# Mutating a minibinder against a Staphylococcus aminopeptidase P family domain

The target was an aminopeptidase P family N-terminal domain-containing protein from Staphylococcus.

Target sequence: MKNRLQKIRTLLQDKHLDGLTVLSDFNRRYLSGFTGTSGALIITQDKALLITDFRYTDQAQQQATEFEVILQKGDLFSALTEQFKTLNLQNIGFEGHLVAYDSFLKLNQGRHDLRNL

Starting minibinder: MEEYALTLAQRLAEDPEEALEELREEVAENRESGSDEDREFIAFQVRALLDNSPSEEHREEVLRIYEEFLRQ

Computed backbone of the complex, before any changes:
């Protein structure tokens, strides 16, 4: 899994991204080892965060040893937005897409589904 | 709904032989588990590899590994 993180960080450099947000069940488990059914990852050059709820924080800390576990308070979108702001991320990759942080905020305000084009 | 995970898996599996070795490792790590979640995780990885397989020989090896996993 450490090699998988390095490959992601190389991809971030190649694509000029500040970070990657991971939402799919498969990629979350593939990159982190966390087998729980809820949560998201944020991967930057120097951070690897796993955001999940109270049901999973102990499991996530045991399984995702390369990740800092962040307790999700409230909905997942609000938790992600807080972390994007804290980390000052501008160009954020999502699985298959690139968005700027300001564009992410506008898309979420206008839609219930957070599917990026 | 199309899973964007396939695109990421494609990029991380640049070397077909490395991708096969990763599959063997994941199967070995999940060998003793009978959970539906573990089977779905392996099945998804197999599908991603088959969708991007460079040759019939590679596809046959992926299927052989998966068949051995299912026979546990």
């Amino acid at each position: 899994m450490k090699n998988r993180l390095q490959k992601i960080r190389t991809l971030l450099q190649d694509k000029h991204l500040d970070g990657l947000t991971v939402l799919s069940d498969f990629n979350r488990r593939y990159l982190s080892g966390f087998t729980g059914t809820s949560g998201a990852l944020i991967i930057t050059q120097d951070k690897a965060l796993l955001i999940t709820d109270f049901r999973y924080t102990d499991q996530a800390q045991q399984q995702a040893t390369e990740f800092e576990v962040i307790l999700q308070k409230g909905d997942l979108f609000s938790a992600l937005t807080e972390q994007f702001k804290t980390l000052n991320l501008q160009n954020i990759g999502f699985e298959g897409h690139l968005v700027a942080y300001d564009s992410f905020l506008k898309l979420n305000q206008g839609r219930h589904d957070l599917r990026n084009l | 709904m199309e899973e964007y995970a396939l695109t990421l898996a494609q990029r991380l599996a640049e070397d077909p032989e490395e991708a096969l070795e990763e599959l063997r490792e994941e199967v070995a790590e999940n060998r003793e588990s009978g959970s539906d979640e573990d089977r779905e995780f392996i099945a998804f990885q197999v599908r991603a590899l088959l969708d991007n397989s460079p040759s019939e020989e590679h596809r046959e090896e992926v299927l052989r590994i998966y068949e051995e996993f299912l026979r546990q």

All structures and binding effects here were computed rather than measured, so however plausible they look, they remain predictions.

## Trial 1: E18M/F41L

In the starting binder, E18 on helix 2 formed a salt bridge with target K7, and F41 on helix 3 rested against target F26, R29 and Y30. Mutating both was predicted to impair binding, and the variant could not be placed reliably on the target. Losing either the charge or the aromatic ring could have been responsible.

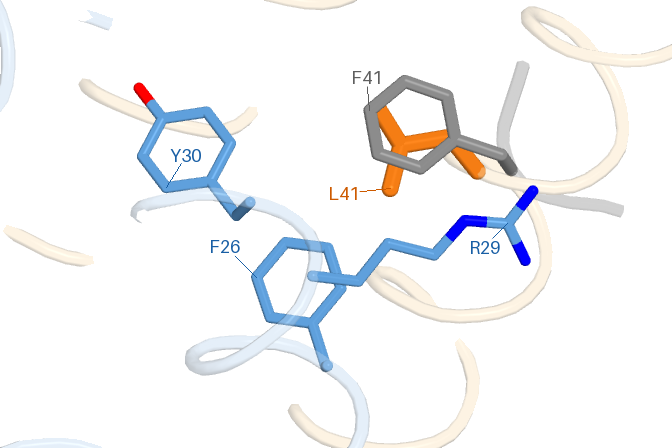
F41L beside target F26, R29 and Y30, with the old side chain in gray, the new one in orange and target residues in blue. Each close-up shows one of several predicted models, with close polar atoms joined by dashes; the description keeps to bonds found in a majority of the models.

## Trial 2: E26R/F41Y

This pair reversed the charge of binder E26, a helix 2 residue paired with target R4, and added a hydroxyl to F41. It scored below the parent sequence, with no dependable binding mode. An arginine facing another arginine was the likelier problem, since tyrosine preserves the ring.

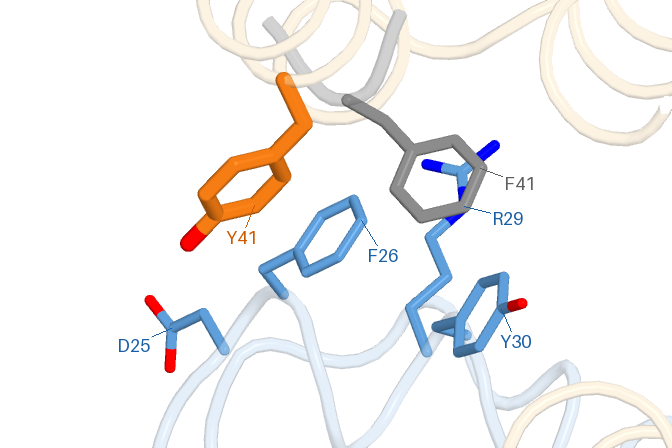
F41Y overlaid on the parent's pose, with target D25, F26, R29 and Y30.

## Trial 3: L6V

Binder L6, on helix 1, had no lasting contact with the target. Shortening it to valine was predicted to be harmless but brought no gain. Valine also stayed clear of the target, which probably explains the indifference.

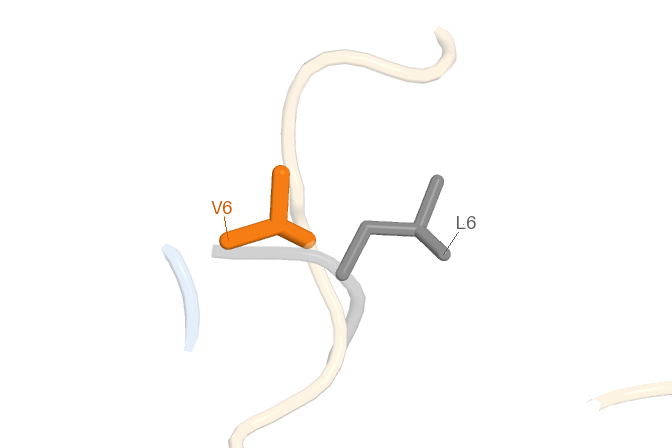
L6V, with no target residue near enough to draw.

## Trial 4: F41D/Q45F

On helix 3, binder F41 covered target F26 and Y30, while Q45 only grazed target F26. The double mutation was computed to be unfavorable, and the complex became uncertain. A small, charged aspartate plausibly made a poor cover for aromatic rings, though the effect of F45 could not be separated.

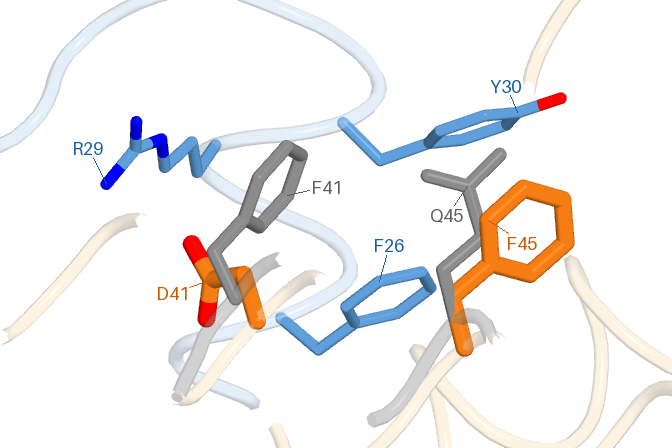
F41D/Q45F overlaid on the parent's pose, with target F26, R29 and Y30.

## Trial 5: D38P/F41L

Binder D38, on helix 3, made a salt bridge with target R29, which F41 also touched. Replacing both was predicted to be harmful and left no convincing pose. Proline removes the charge and can disturb a helix, while leucine lacks a flat ring, so either may have contributed.

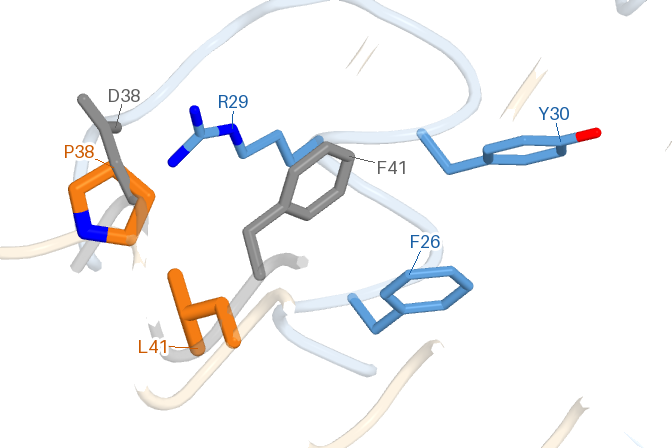
D38P/F41L overlaid on the parent's pose, with target F26, R29 and Y30.

## Trial 6: E18S

Here binder E18, the partner of target K7, was changed alone. The serine variant was inferior by the score, and its placement was unreliable. Together with trial 1, this suggested that the starting design relied on that salt bridge.

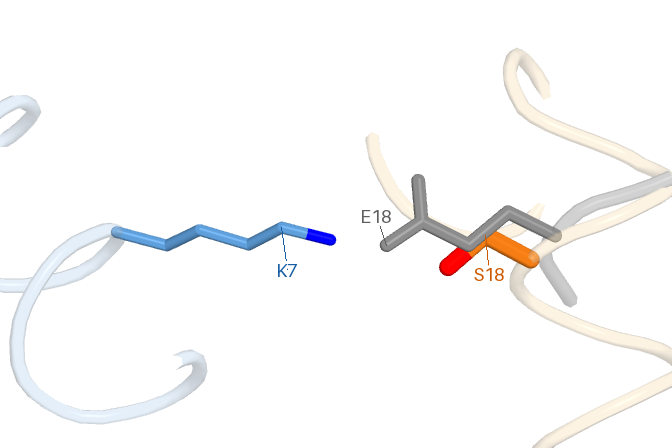
E18S overlaid on the parent's pose, with target K7.

## Trial 7: L6V/R11L/E22D/F41Y

Binder L6 and R11, on helix 1, had no persistent target contacts. E22 on helix 2 hydrogen-bonded to target Y30, and F41 lay against target F26, R29 and Y30. Together, the mutations were predicted to improve binding greatly, and this variant became the parent sequence.

The binder shifted. Its new L11 packed against target L11 and L117, while D22 kept the bond to target Y30 and added a salt bridge to target R4. Y41 retained the old ring's partners, and V6 brushed the surface. Binder L8 gained target Y30, while binder L12 lost a backbone hydrogen bond to target K7. Added hydrophobic contact and charge pairing could explain the gain, but no single mutation could be credited.

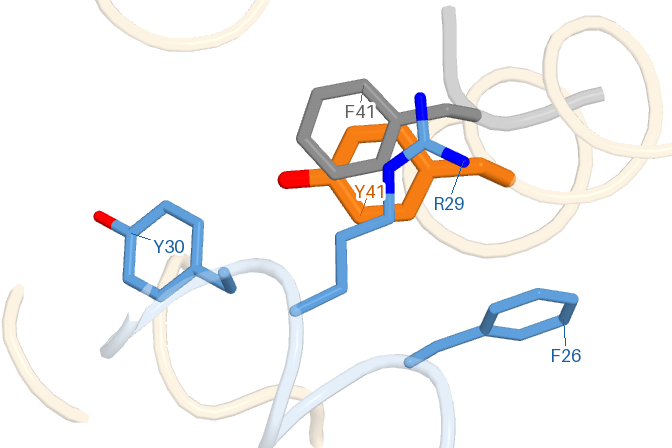
F41Y with target F26, R29 and Y30.

## Trial 8: Y41N

Binder Y41 now sat against target F26, R29 and Y30. Asparagine in its place scored far below the parent sequence, and no trustworthy pose remained. This isolated change suggested that the patch needs a large side chain, probably aromatic, since a ring can pack against both other rings and an arginine.

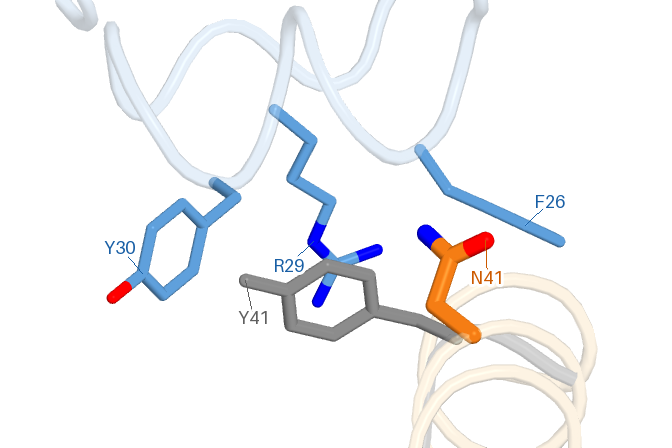
Y41N overlaid on the parent's pose, with target F26, R29 and Y30.

## Trial 9: E18S/E26D

Binder E18 and E26 formed salt bridges with target K7 and R4, respectively. Shortening both was computed to be strongly favorable, and the pair was carried forward.

In a shifted pose, S18 hydrogen-bonded to target N3 and K7, and D26 kept the bridge to target R4. Binder D22 gained a bridge to target K7, plus packing and a backbone hydrogen bond with target R4. Helix 1 gave up some contacts, including that with target L117. E18S alone had been predicted to hurt the starting design, so context mattered: D22 may now have supplied the charge that target K7 needed.

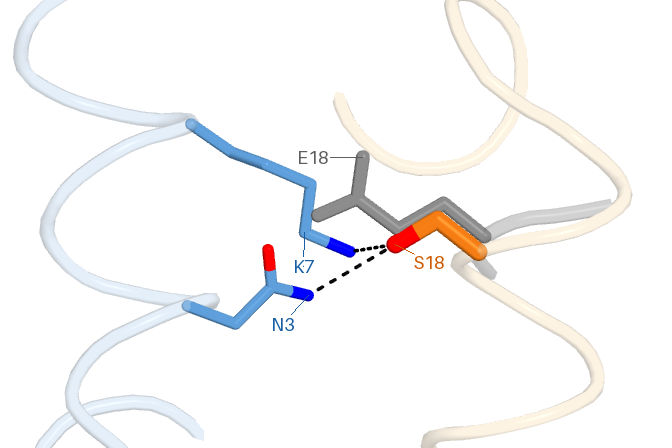
E18S with target N3 and K7, the old binder overlaid on the new pose.

## Trial 10: V6P/F44Q

Binder V6 skimmed target G96 and H97, and F44 on helix 3 leaned on target F26. The variant scored about level with the parent sequence, which was retained. The pose moved, P6 met target L11, and Q44 still packed against target F26. Position 44 apparently did not require a ring, although opposing effects could have canceled.

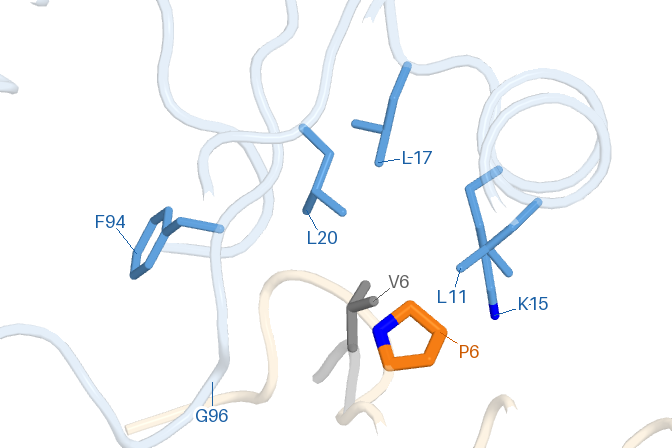
V6P with surrounding target residues, including L11, L20, F94 and G96.

## Trial 11: Y4D/Q45F

Binder Y4, on helix 1, made only glancing contact with target G96, H97 and L98, as Q45 did with target Y30. The pair was predicted to be helpful and joined the parent sequence.

F45 packed against target F26 and Y30, while D4 just reached target K15. Binder L8 also picked up target F26, which binder E40 lost. Fuller coverage of the aromatic patch seemed the likelier benefit, though neither mutation was tested alone. Unlike in trial 4, F45 had a ring beside it at position 41.

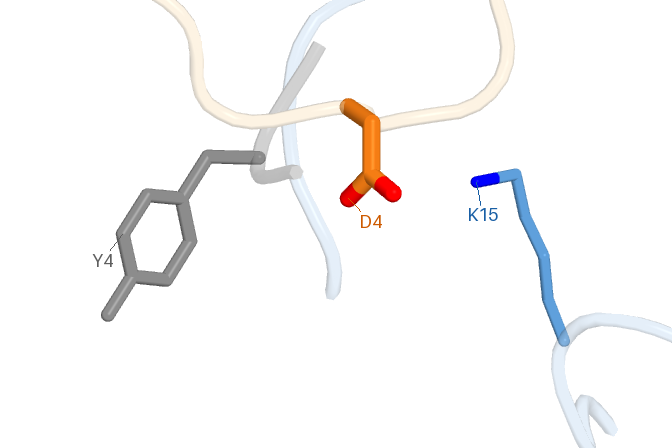
Y4D with target K15, the old binder overlaid on the new pose.

## Trial 12: T7L

Binder T7, on helix 1, lay at the fringe of target G96. Leucine there was superior by the score and was kept.

As the pose adjusted, L7 settled against target I8, L20 and N27. Binder D4 gained packing with target S24 and a backbone hydrogen bond to target N27, while V6 lost contact with target L20. The longer, nonpolar side chain probably filled this largely hydrophobic spot better, and leucine also suits a helix better than threonine does.

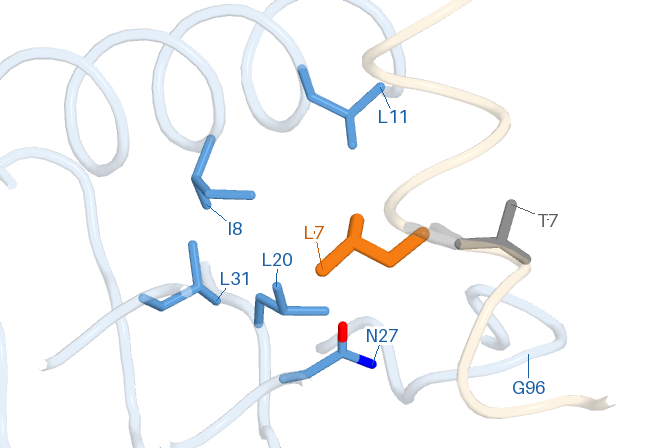
T7L among target I8, L11, L20, N27, L31 and G96.

## Trial 13: E14Q/E25K/D26Q/Y41I

Binder E14, on helix 1, sat near the like-charged target D14. E25 and D26 on helix 2 both paired with target R4, and Y41 covered target F26, R29 and Y30. Changing them all was predicted to impair binding severely, with no credible pose. Any relief of repulsion at position 14 was presumably outweighed by removing acids from target R4, losing the ring, or both.

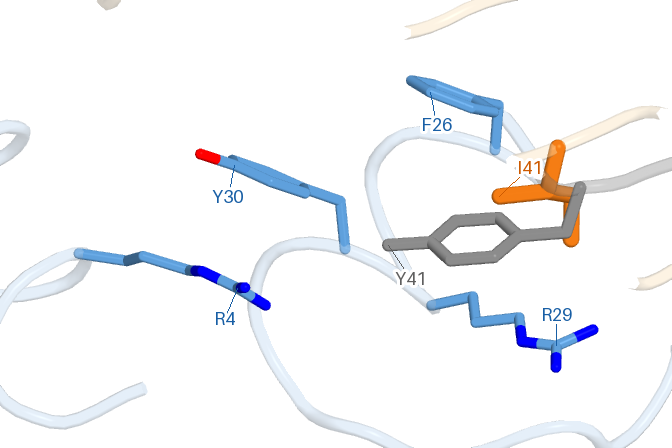
Y41I with target R4, F26, R29 and Y30.

## Trial 14: D4S/L8E

On helix 1, binder D4 touched target S24 and N27, and L8 packed against target F26 and Y30. This variant scored below the parent sequence.

S4 moved to target H97, making a backbone hydrogen bond, and E8 lay against target F26 and N27. Binder positions 8 and 11 both lost target Y30. A charge against the aromatic patch was a plausible cost, though D4S may have shared the blame.

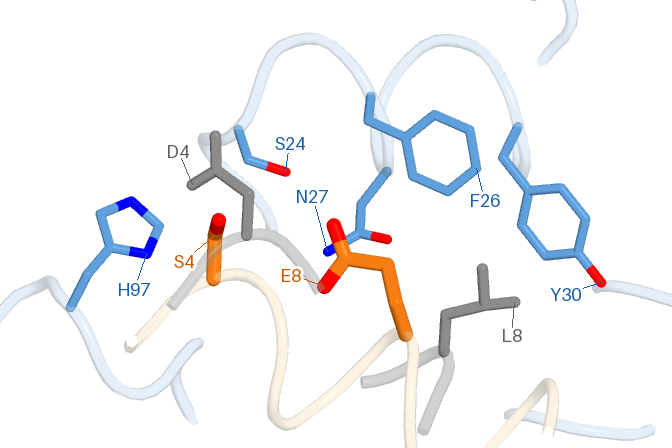
D4S/L8E with target S24, F26, N27, Y30 and H97.

## Trial 15: E3G/F44Q

Binder E3, early in helix 1, lightly touched target G96 and N116, while F44 contacted target F26. The mutations were computed to be roughly neutral and were not adopted. G3 remained peripheral, near target E95 and H97, and Q44 again kept target F26, reinforcing the impression that position 44 was tolerant.

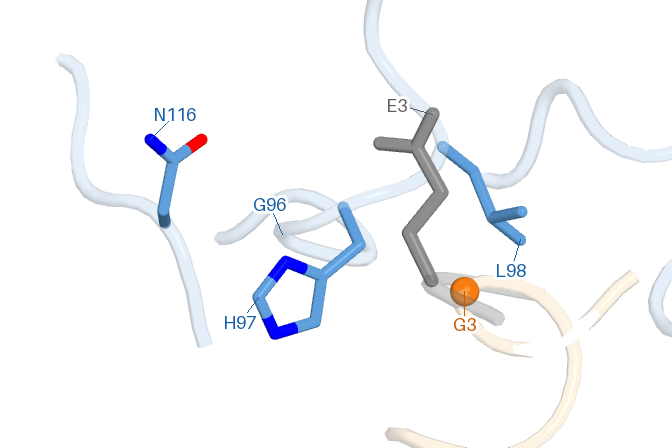
E3G with target G96, H97, L98 and N116.

## Trial 16: D4E/E14Q

Binder D4 packed against target S24 and made a backbone hydrogen bond to target N27, while E14 lay close to target D14. Predicted binding was essentially unchanged, so the parent sequence stood. E4 preserved those contacts and added target L98, and Q14 rested on target T10. The new contacts and the removal of a like-charge pairing brought no evident gain, for reasons the structure did not reveal.

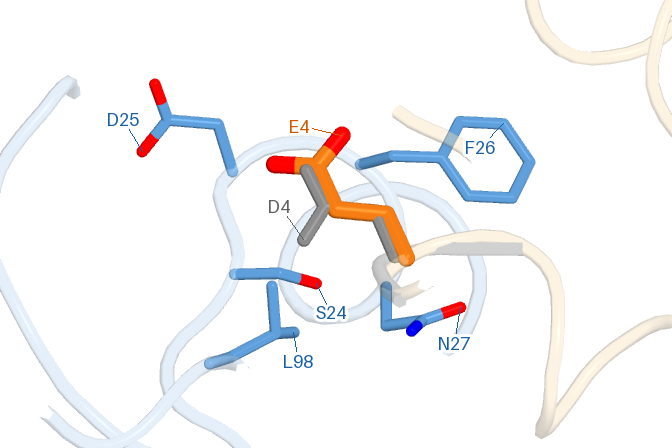
D4E with target S24, D25, F26, N27 and L98.

## What this target wants from a binder

The best design came from trial 12 and carried Y4D/L6V/T7L/R11L/E18S/E22D/E26D/F41Y/Q45F. It scored far above the starting binder, with a confidently predicted interface.

Final sequence: MEEDAVLLAQLLAEDPESALEDLREDVAENRESGSDEDREYIAFFVRALLDNSPSEEHREEVLRIYEEFLRQ

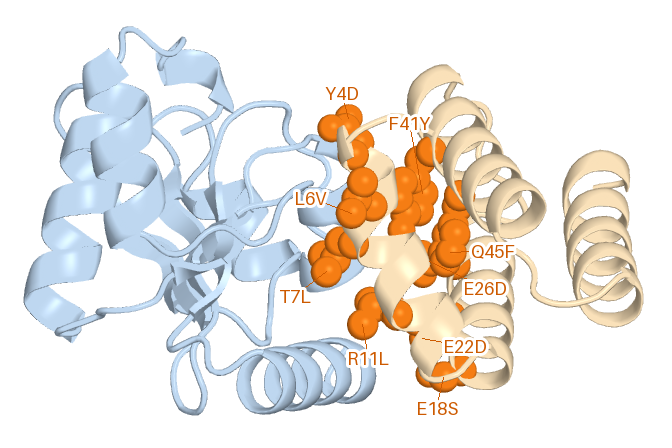
The final complex, with the target in pale blue, the binder in pale orange and side chains that differ from the start as orange spheres.

The predictions favor covering target F26 and Y30 with aromatic rings at binder positions 41 and 45, supported by leucine at 8. They also favor leucine at binder position 7, against target I8 and L20, and at 11, against target K7, I8 and Y30. Positions 7 and 41 have the clearest evidence, from single mutations.

Around the target's basic residues, the predictions favor acids: binder D22, E25 and D26 at target R4, D22 also at target K7, and D38 at target R29. Serine at binder position 18 was favored only in a design that also had D22 and D26. Binder positions 3, 6, 14 and 44 appeared more forgiving, and position 4 accepted either acid.

The predictions argue against losing the ring at binder position 41 and, less directly, against positive charges facing target R4, acids on the aromatic patch, or leaving target K7 without an acidic partner.